A nanobody for a surface of mixed chemistry

How does a binder cover a surface where greasy side chains lie among arginines and histidines? Burying the nonpolar groups is favorable, but any polar group buried with them gives up its water and needs a new partner. That is the problem posed by our target, a protein from Desulfobulbaceae annotated as required for attachment to host cells. All the structures and binding outcomes here come from computation, and none has been measured.

The target sequence: MNIYLYAVNDTPRVEKLAASIGPIAGAQVIRLGEDFTFDRCHNRGMRNDDIFVLVLDGVAELKRFLNNKELLADFRLVILLADNSQQMAVQAHALMPRFISHLDRDIDEIICVFERMIRFCGRSER

The starting nanobody: QVQLQESGGGLVQAGGSLRLSCAASGSLSDPYQMGWYRQAPGKQREFVAISSSTYNLEAGSVKGRFTISRDNAKNTVYLQMNSLEPEDTAVYYCNVMDILGGYWGQGTQVTVSA

A model of the two together, with the target as the first chain:
Amino acid sequence: MNIYLYAVNDTPRVEKLAASIGPIAGAQVIRLGEDFTFDRCHNRGMRNDDIFVLVLDGVAELKRFLNNKELLADFRLVILLADNSQQMAVQAHALMPRFISHLDRDIDEIICVFERMIRFCGRSER
Amino acid sequence: QVQLQESGGGLVQAGGSLRLSCAASGSLSDPYQMGWYRQAPGKQREFVAISSSTYNLEAGSVKGRFTISRDNAKNTVYLQMNSLEPEDTAVYYCNVMDILGGYWGQGTQVTVSA
Repeated sequence: MNIYLYAVNDTPRVEKLAASIGPIAGAQVIRLGEDFTFDRCHNRGMRNDDIFVLVLDGVAELKRFLNNKELLADFRLVILLADNSQQMAVQAHALMPRFISHLDRDIDEIICVFERMIRFCGRSER
Repeated sequence: QVQLQESGGGLVQAGGSLRLSCAASGSLSDPYQMGWYRQAPGKQREFVAISSSTYNLEAGSVKGRFTISRDNAKNTVYLQMNSLEPEDTAVYYCNVMDILGGYWGQGTQVTVSA
């Protein structure tokens, strides 16, 4: 299982997030930047049980993913918003994320969500 | 394994009100969110409103007229729709999203006559 982490800006919180979720998964965290394309992600064999994390700084990035939302339908999508705009949160829900939050919230709460998502993938019978 | 039962749709005159409800049965895994999307004929399904454990949000096109609320004890989400306009005519779909997956209701028709 892979965790794809899209972030154009590598802030200290993004780096802390990446470092914290990798050990939980026992899987590779794959960093994606502004040069990301959906075709390039197929080099890693993206699968429907993989987690796709979008750290979005603004509406332009969100629109890029909104214009391709059918291609995201196969993933367990997590959206972390870098700003507190209510308008952006409303638009982000059009991507139907499994979890949406703000990047400035308690990181331990965000990590707890990842633990639950990962345990479900390996413990569906429970 | 989650089943959704929607109710409350129908025909109403412009300016009127309707209240949609959607009850989820089965096991939901925290965190989860419940909400509404709608699809008018010939258009793509669009977001209407969502309720999570920490917030409620309504789409800009319906803000101030539609209000989402949730009864966690009944695993039921409601959409109070006021000041309805003909442009609100659509099939309204309940959606529940948890860590296990996304679940959709069968849809309920809302028709707003001029």

Residues are numbered sequentially along each chain, with no antibody numbering scheme. At the start, the binder's F47, I50, Y55 and L57 gather along the target helix running through Q86, A89, V90 and H93. The binder's Y37 and W104 rest against the target's loop residue M96. From CDR1, P31 lies on the target's F99 and V113, while CDR3 reaches the target's R98 and a second helix bearing R116, M117 and F120. A script chooses the replacements, all in the binder, and each mutant is built on and compared with the current lead.

1. We begin with M97Q and L100F in CDR3, and predicted affinity is higher. The binder's M97 lies against the target's M96 and R98; glutamine gives up M96 but adds a hydrogen bond to R98. The binder's F100 keeps the leucine's contact with the target's F120, now ring against ring, and its backbone hydrogen-bonds to R98. An amide suits an arginine and a broad ring suits a phenylalanine, so either could explain the gain. Both are carried forward.

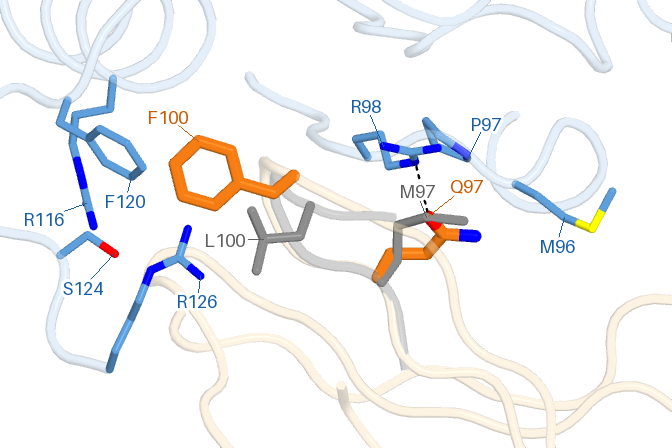
M97Q and L100F near the target's M96, R98 and F120, with old side chains in gray, new ones in orange and target residues in blue. Dashes in these pictures mark polar contacts in a single prediction; the discussion ignores those that don't recur across predictions.

2. L28I, in CDR1, is predicted to be harmless, though no help. Neither isomer makes a lasting contact with the target, so moving the side chain's branch point presumably has little to act on. The current lead keeps L28.

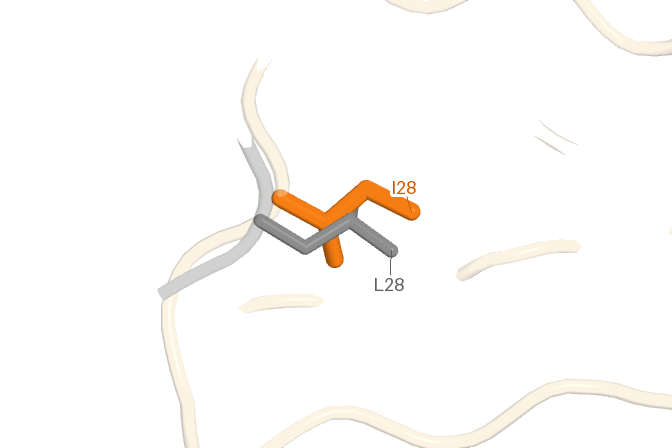
L28I, with no target residue near enough to be drawn.

3. Pairing S29F in CDR1 with Y55W in CDR2 is expected to hurt badly. In the current lead, S29 only grazes the target's R116, and Y55 hydrogen-bonds to the target's H93. The mutant yields no trustworthy binding pose, so we have no new contacts to read. Both replacements add bulk and remove a hydroxyl, but we cannot tell which is responsible, and both are dropped.

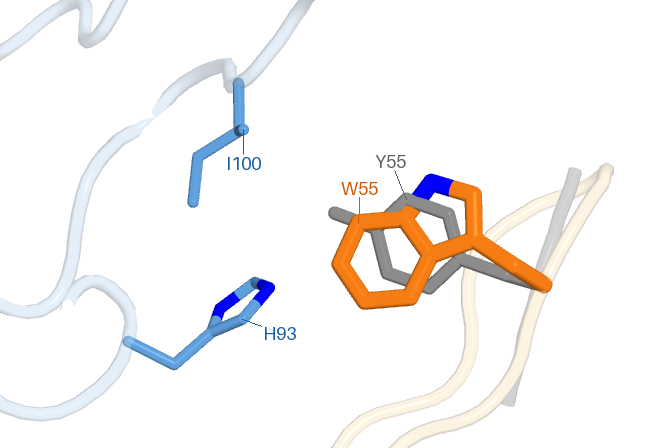
Y55W near the target's H93 and I100, with the mutant laid onto the earlier design's pose.

4. With N56D in CDR2, predicted affinity is essentially unchanged. Neither asparagine nor aspartate holds on to any target residue. The site has several arginines, but a negative charge placed here finds none of them, and N56 stays.

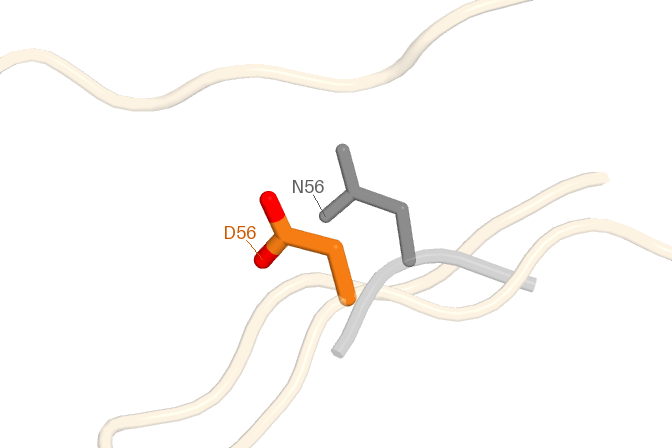
N56D, which has no target residue close enough to show.

5. Y55R, alone in CDR2, is inferior by the score. The tyrosine's hydrogen bond to the target's H93 is exchanged for one from arginine to the target's H102. One hydrogen bond is evidently not as good as another: a firm ring may fit beside H93 better than a flexible, charged chain does. The current lead retains Y55.

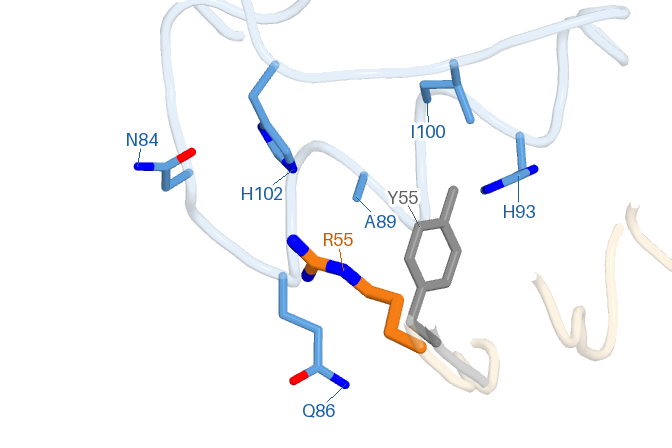
Y55R among the target's A89, H93, I100 and H102.

6. Next come D30S in CDR1 and Y55S in CDR2, and predicted affinity is lower. The binder's residue 30 still hydrogen-bonds to the target's R116, since that bond uses the backbone. Serine at 55 retains a hydroxyl but seems too short to deliver it to the target's H93, and it makes no stable contact. That is the likelier cause, although D30S also removes a negative charge near an arginine. Neither is kept.

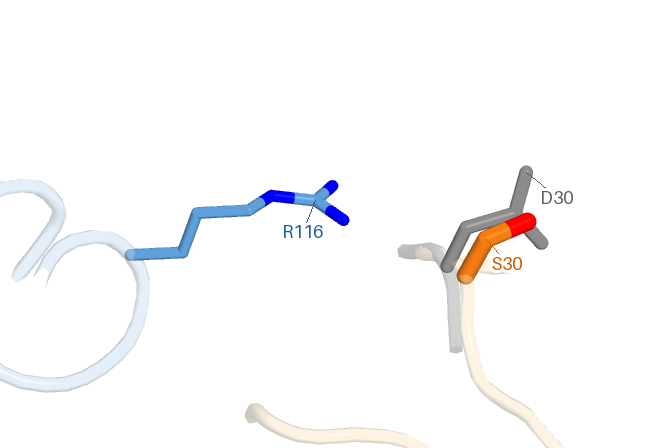
D30S beside the target's R116.

7. Two CDR2 replacements, I50N and S53D, are together expected to help. N50 sits against the target's H93, as the isoleucine does. S53 has no regular partner, whereas D53 forms a salt bridge with the target's R105, in a loop. The binder's T54 also gains hydrogen bonds to the target's S101 and R105, while Y37 loses its contact with the target's M96, and Y55 its bond to H93. The charge pair is an appealing explanation, but this mutant cannot separate the two replacements. Both join the current lead.

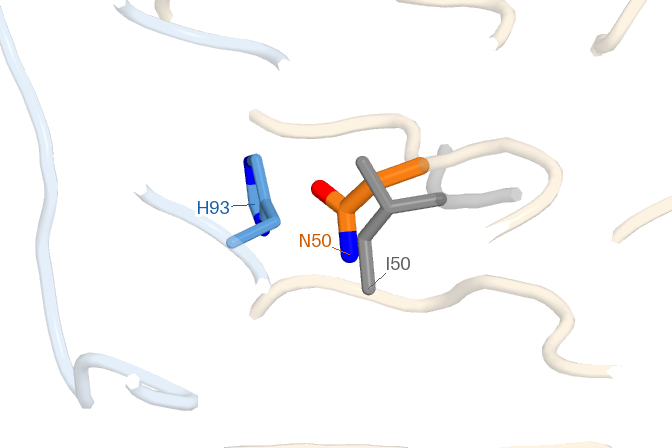
I50N next to the target's H93.

8. S52T adds a single methyl group to CDR2, and it is predicted to be helpful. Serine makes no sustained contact, and threonine merely brushes the target's H93 and I100. The larger changes lie elsewhere: the binder's Y37 regains the target's M96, Y55 bonds to H93 again, and K63 bonds to Q86, while T54 gives up its recent bonds. Perhaps the branched side chain settles the loop into a better position against the helix. T52 is carried forward.

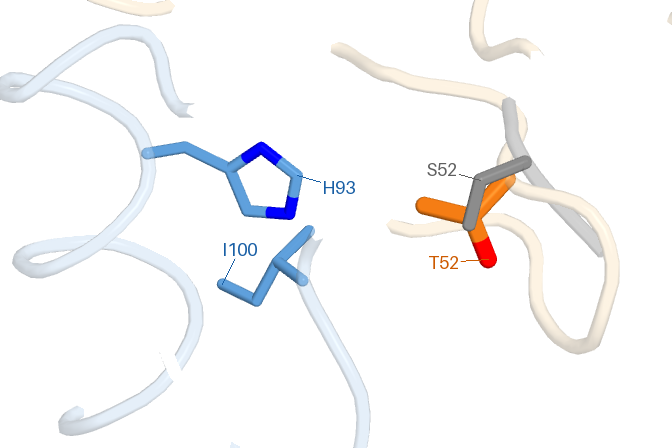
S52T near the target's H93 and I100.

9. The mutant with D30Y in CDR1 and Y55N in CDR2 is inferior by the score. Y30 preserves the backbone bond to the target's R116. By now Y55 both bonds to the target's H93 and leans on H102, and the shorter asparagine does neither. The visible loss is thus at position 55, so this result says little about a ring at position 30. The current lead is unchanged.

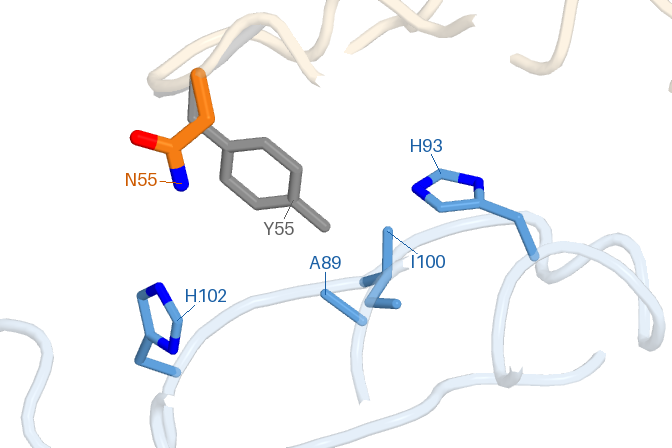
Y55N with the target's A89, H93, I100 and H102.

10. Combining Q33K in CDR1 with F100L in CDR3 is predicted to be harmful. Like glutamine, K33 bonds to the backbone of the target's P97, and it adds packing on the target's P97 and I100, while the binder's Q97 loses touch with P97. The binder's F100 spans the target's F120 and C121; leucine covers only F120. Extra contacts from CDR2 to the target's H93 do not compensate. The smaller side chain may be costly, or the positive charge near the target's R98 may be. We keep Q33 and F100.

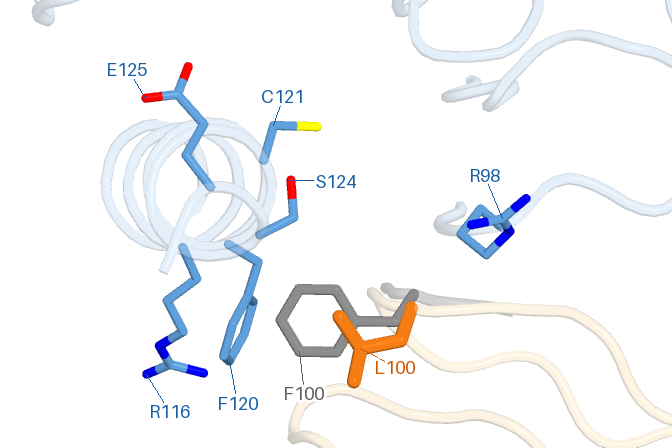
F100L near the target's R98, R116, F120 and C121.

11. N50I restores the original CDR2 residue, and predicted affinity is lower. Both side chains lie on the target's H93, yet with isoleucine the binder's Y55, Q97 and F100 lose their contacts with the target's H102, P97 and C121, respectively. Because this replacement comes alone, it shows that asparagine contributes in the current lead. A small polar amide may suit the histidine and let the rest of the binder sit closer. N50 remains.

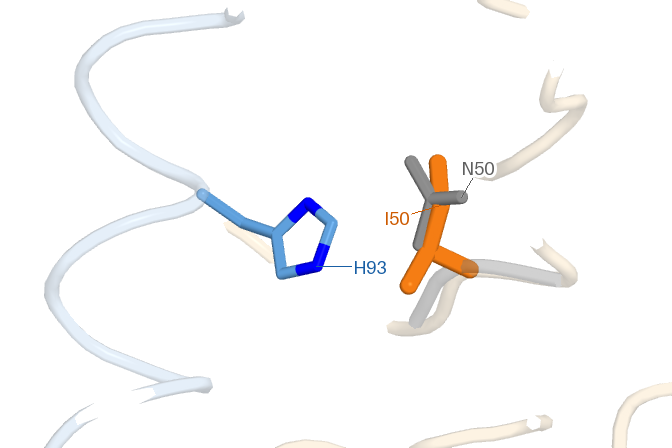
N50I beside the target's H93.

12. Q33T, in CDR1, is expected to make no real difference. Threonine gives up the bond to the backbone of the target's P97 and only skims the target's H93 and I100. The binder's Q97 also loses its hold on the target's P97 and R98, but N50, Y55 and L57 each gain an interaction with H93. These gains may offset the losses, which suggests that neither glutamine's hydrogen bond is indispensable. Q33 stays.

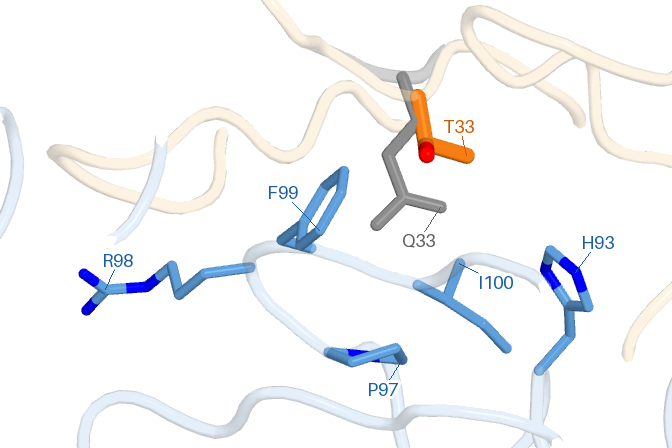
Q33T near the target's H93, P97, R98 and I100.

13. D53S in CDR2 with D98E in CDR3 is expected to hurt. Serine forfeits the salt bridge to the target's R105, and the binder's residue 98 hardly reaches the target's R98 as either acid. The binder's N50 gains a bond to the target's H93, but Y55 and F100 slip off the target's H102 and C121. The missing salt bridge is the most direct explanation, though D98E may share the blame. Both are set aside.

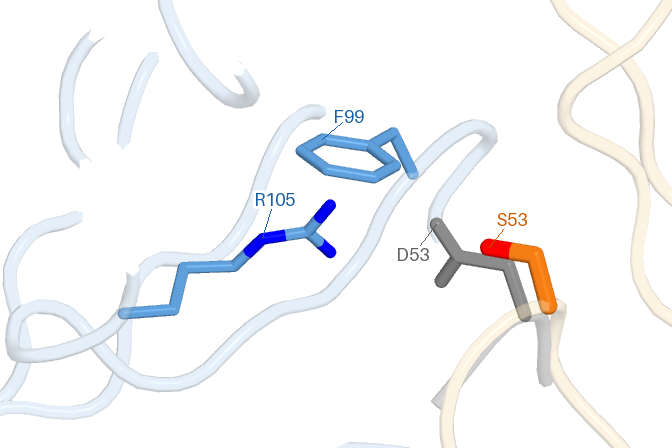
D53S near the target's F99 and R105.

14. With Q33A in CDR1 and T54Y in CDR2, predicted affinity is far lower. In the current lead, Q33 bonds to the backbone of the target's P97, and T54 lightly touches the target's R105. The mutant cannot be placed reliably, so its contacts offer no explanation. Since Q33T loses the same bond without penalty, crowding by the tyrosine is a reasonable suspicion, but alanine is untested alone. Neither is adopted.

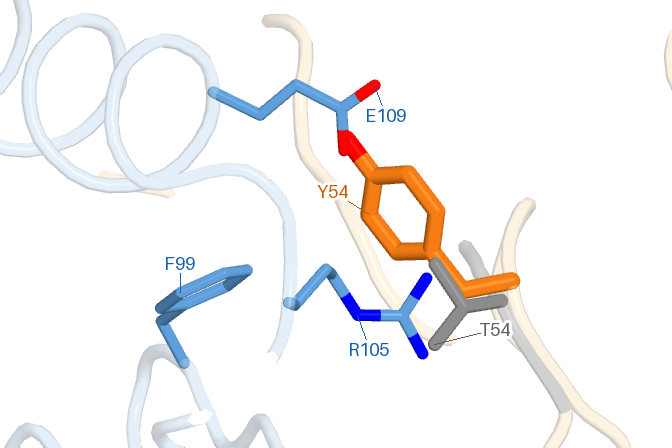
T54Y near the target's F99, R105 and E109.

15. D30W, in CDR1, is superior by the score. Aspartate contributes only its backbone bond to the target's R116. Tryptophan keeps that bond and lays its side chain on the target's V113 and R116. A broad indole can cover both a valine and the long stem of an arginine, which plausibly outweighs the binder's F100 losing contact with the target's C121. W30 enters the current lead.

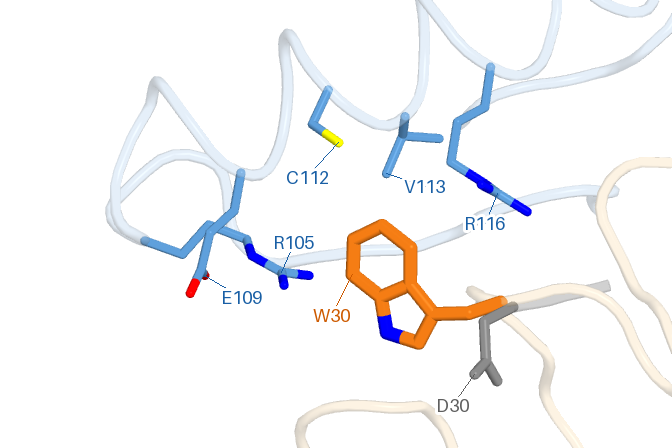
D30W beside the target's E109, C112, V113 and R116.

16. Y55G in CDR2 together with G102P in CDR3 is predicted to be harmful. Glycine abandons both target histidines, H93 and H102, while the binder's residue 102 stays at the fringe of the target's R98. New hydrogen bonds from the binder's N50, Q97 and I99 do not make up the difference. Proline may strain CDR3, but the result agrees with every other removal of Y55. Both replacements are discarded.

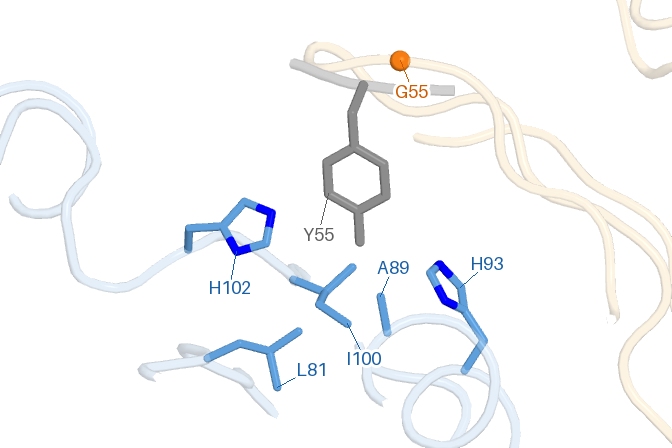
Y55G near the target's L81, A89, H93, I100 and H102.

The best design overall is mutant 15, carrying D30W, I50N, S52T, S53D, M97Q and L100F. Its predicted affinity is far higher than that of the starting nanobody, and its interface is modelled with confidence.

The final sequence: QVQLQESGGGLVQAGGSLRLSCAASGSLSWPYQMGWYRQAPGKQREFVANSTDTYNLEAGSVKGRFTISRDNAKNTVYLQMNSLEPEDTAVYYCNVQDIFGGYWGQGTQVTVSA

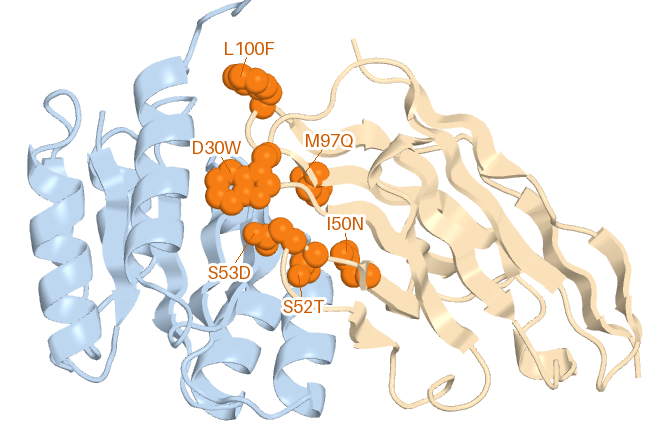
The final complex, with the target in pale blue, the binder in pale orange and the side chains that differ from the start as orange spheres.

So what does this target want? Around its H93, the predictions favor tyrosine at binder position 55, asparagine over isoleucine at 50, and threonine over serine at 52. On the helix bearing V113, R116 and F120, they favor tryptophan at binder position 30. They also favor phenylalanine at 100, glutamine at 97 facing the target's R98, and aspartate at 53 facing the target's R105, although these three are supported only by paired replacements. The binder's P31, Y37, F47, L57, K63, I99 and W104 complete the modelled interface and are never varied.

The predictions argue against giving up Y55: every mutant lacking it does less well, though only arginine is tried alone. They also discourage the pairs that put new bulky rings at 29 and 55, or a ring at 54 with alanine at 33, and they offer nothing for the conservative changes at 28 and 56, away from the target. What they favor is ring surface where the target has something to cover, and polar groups where a partner is within reach.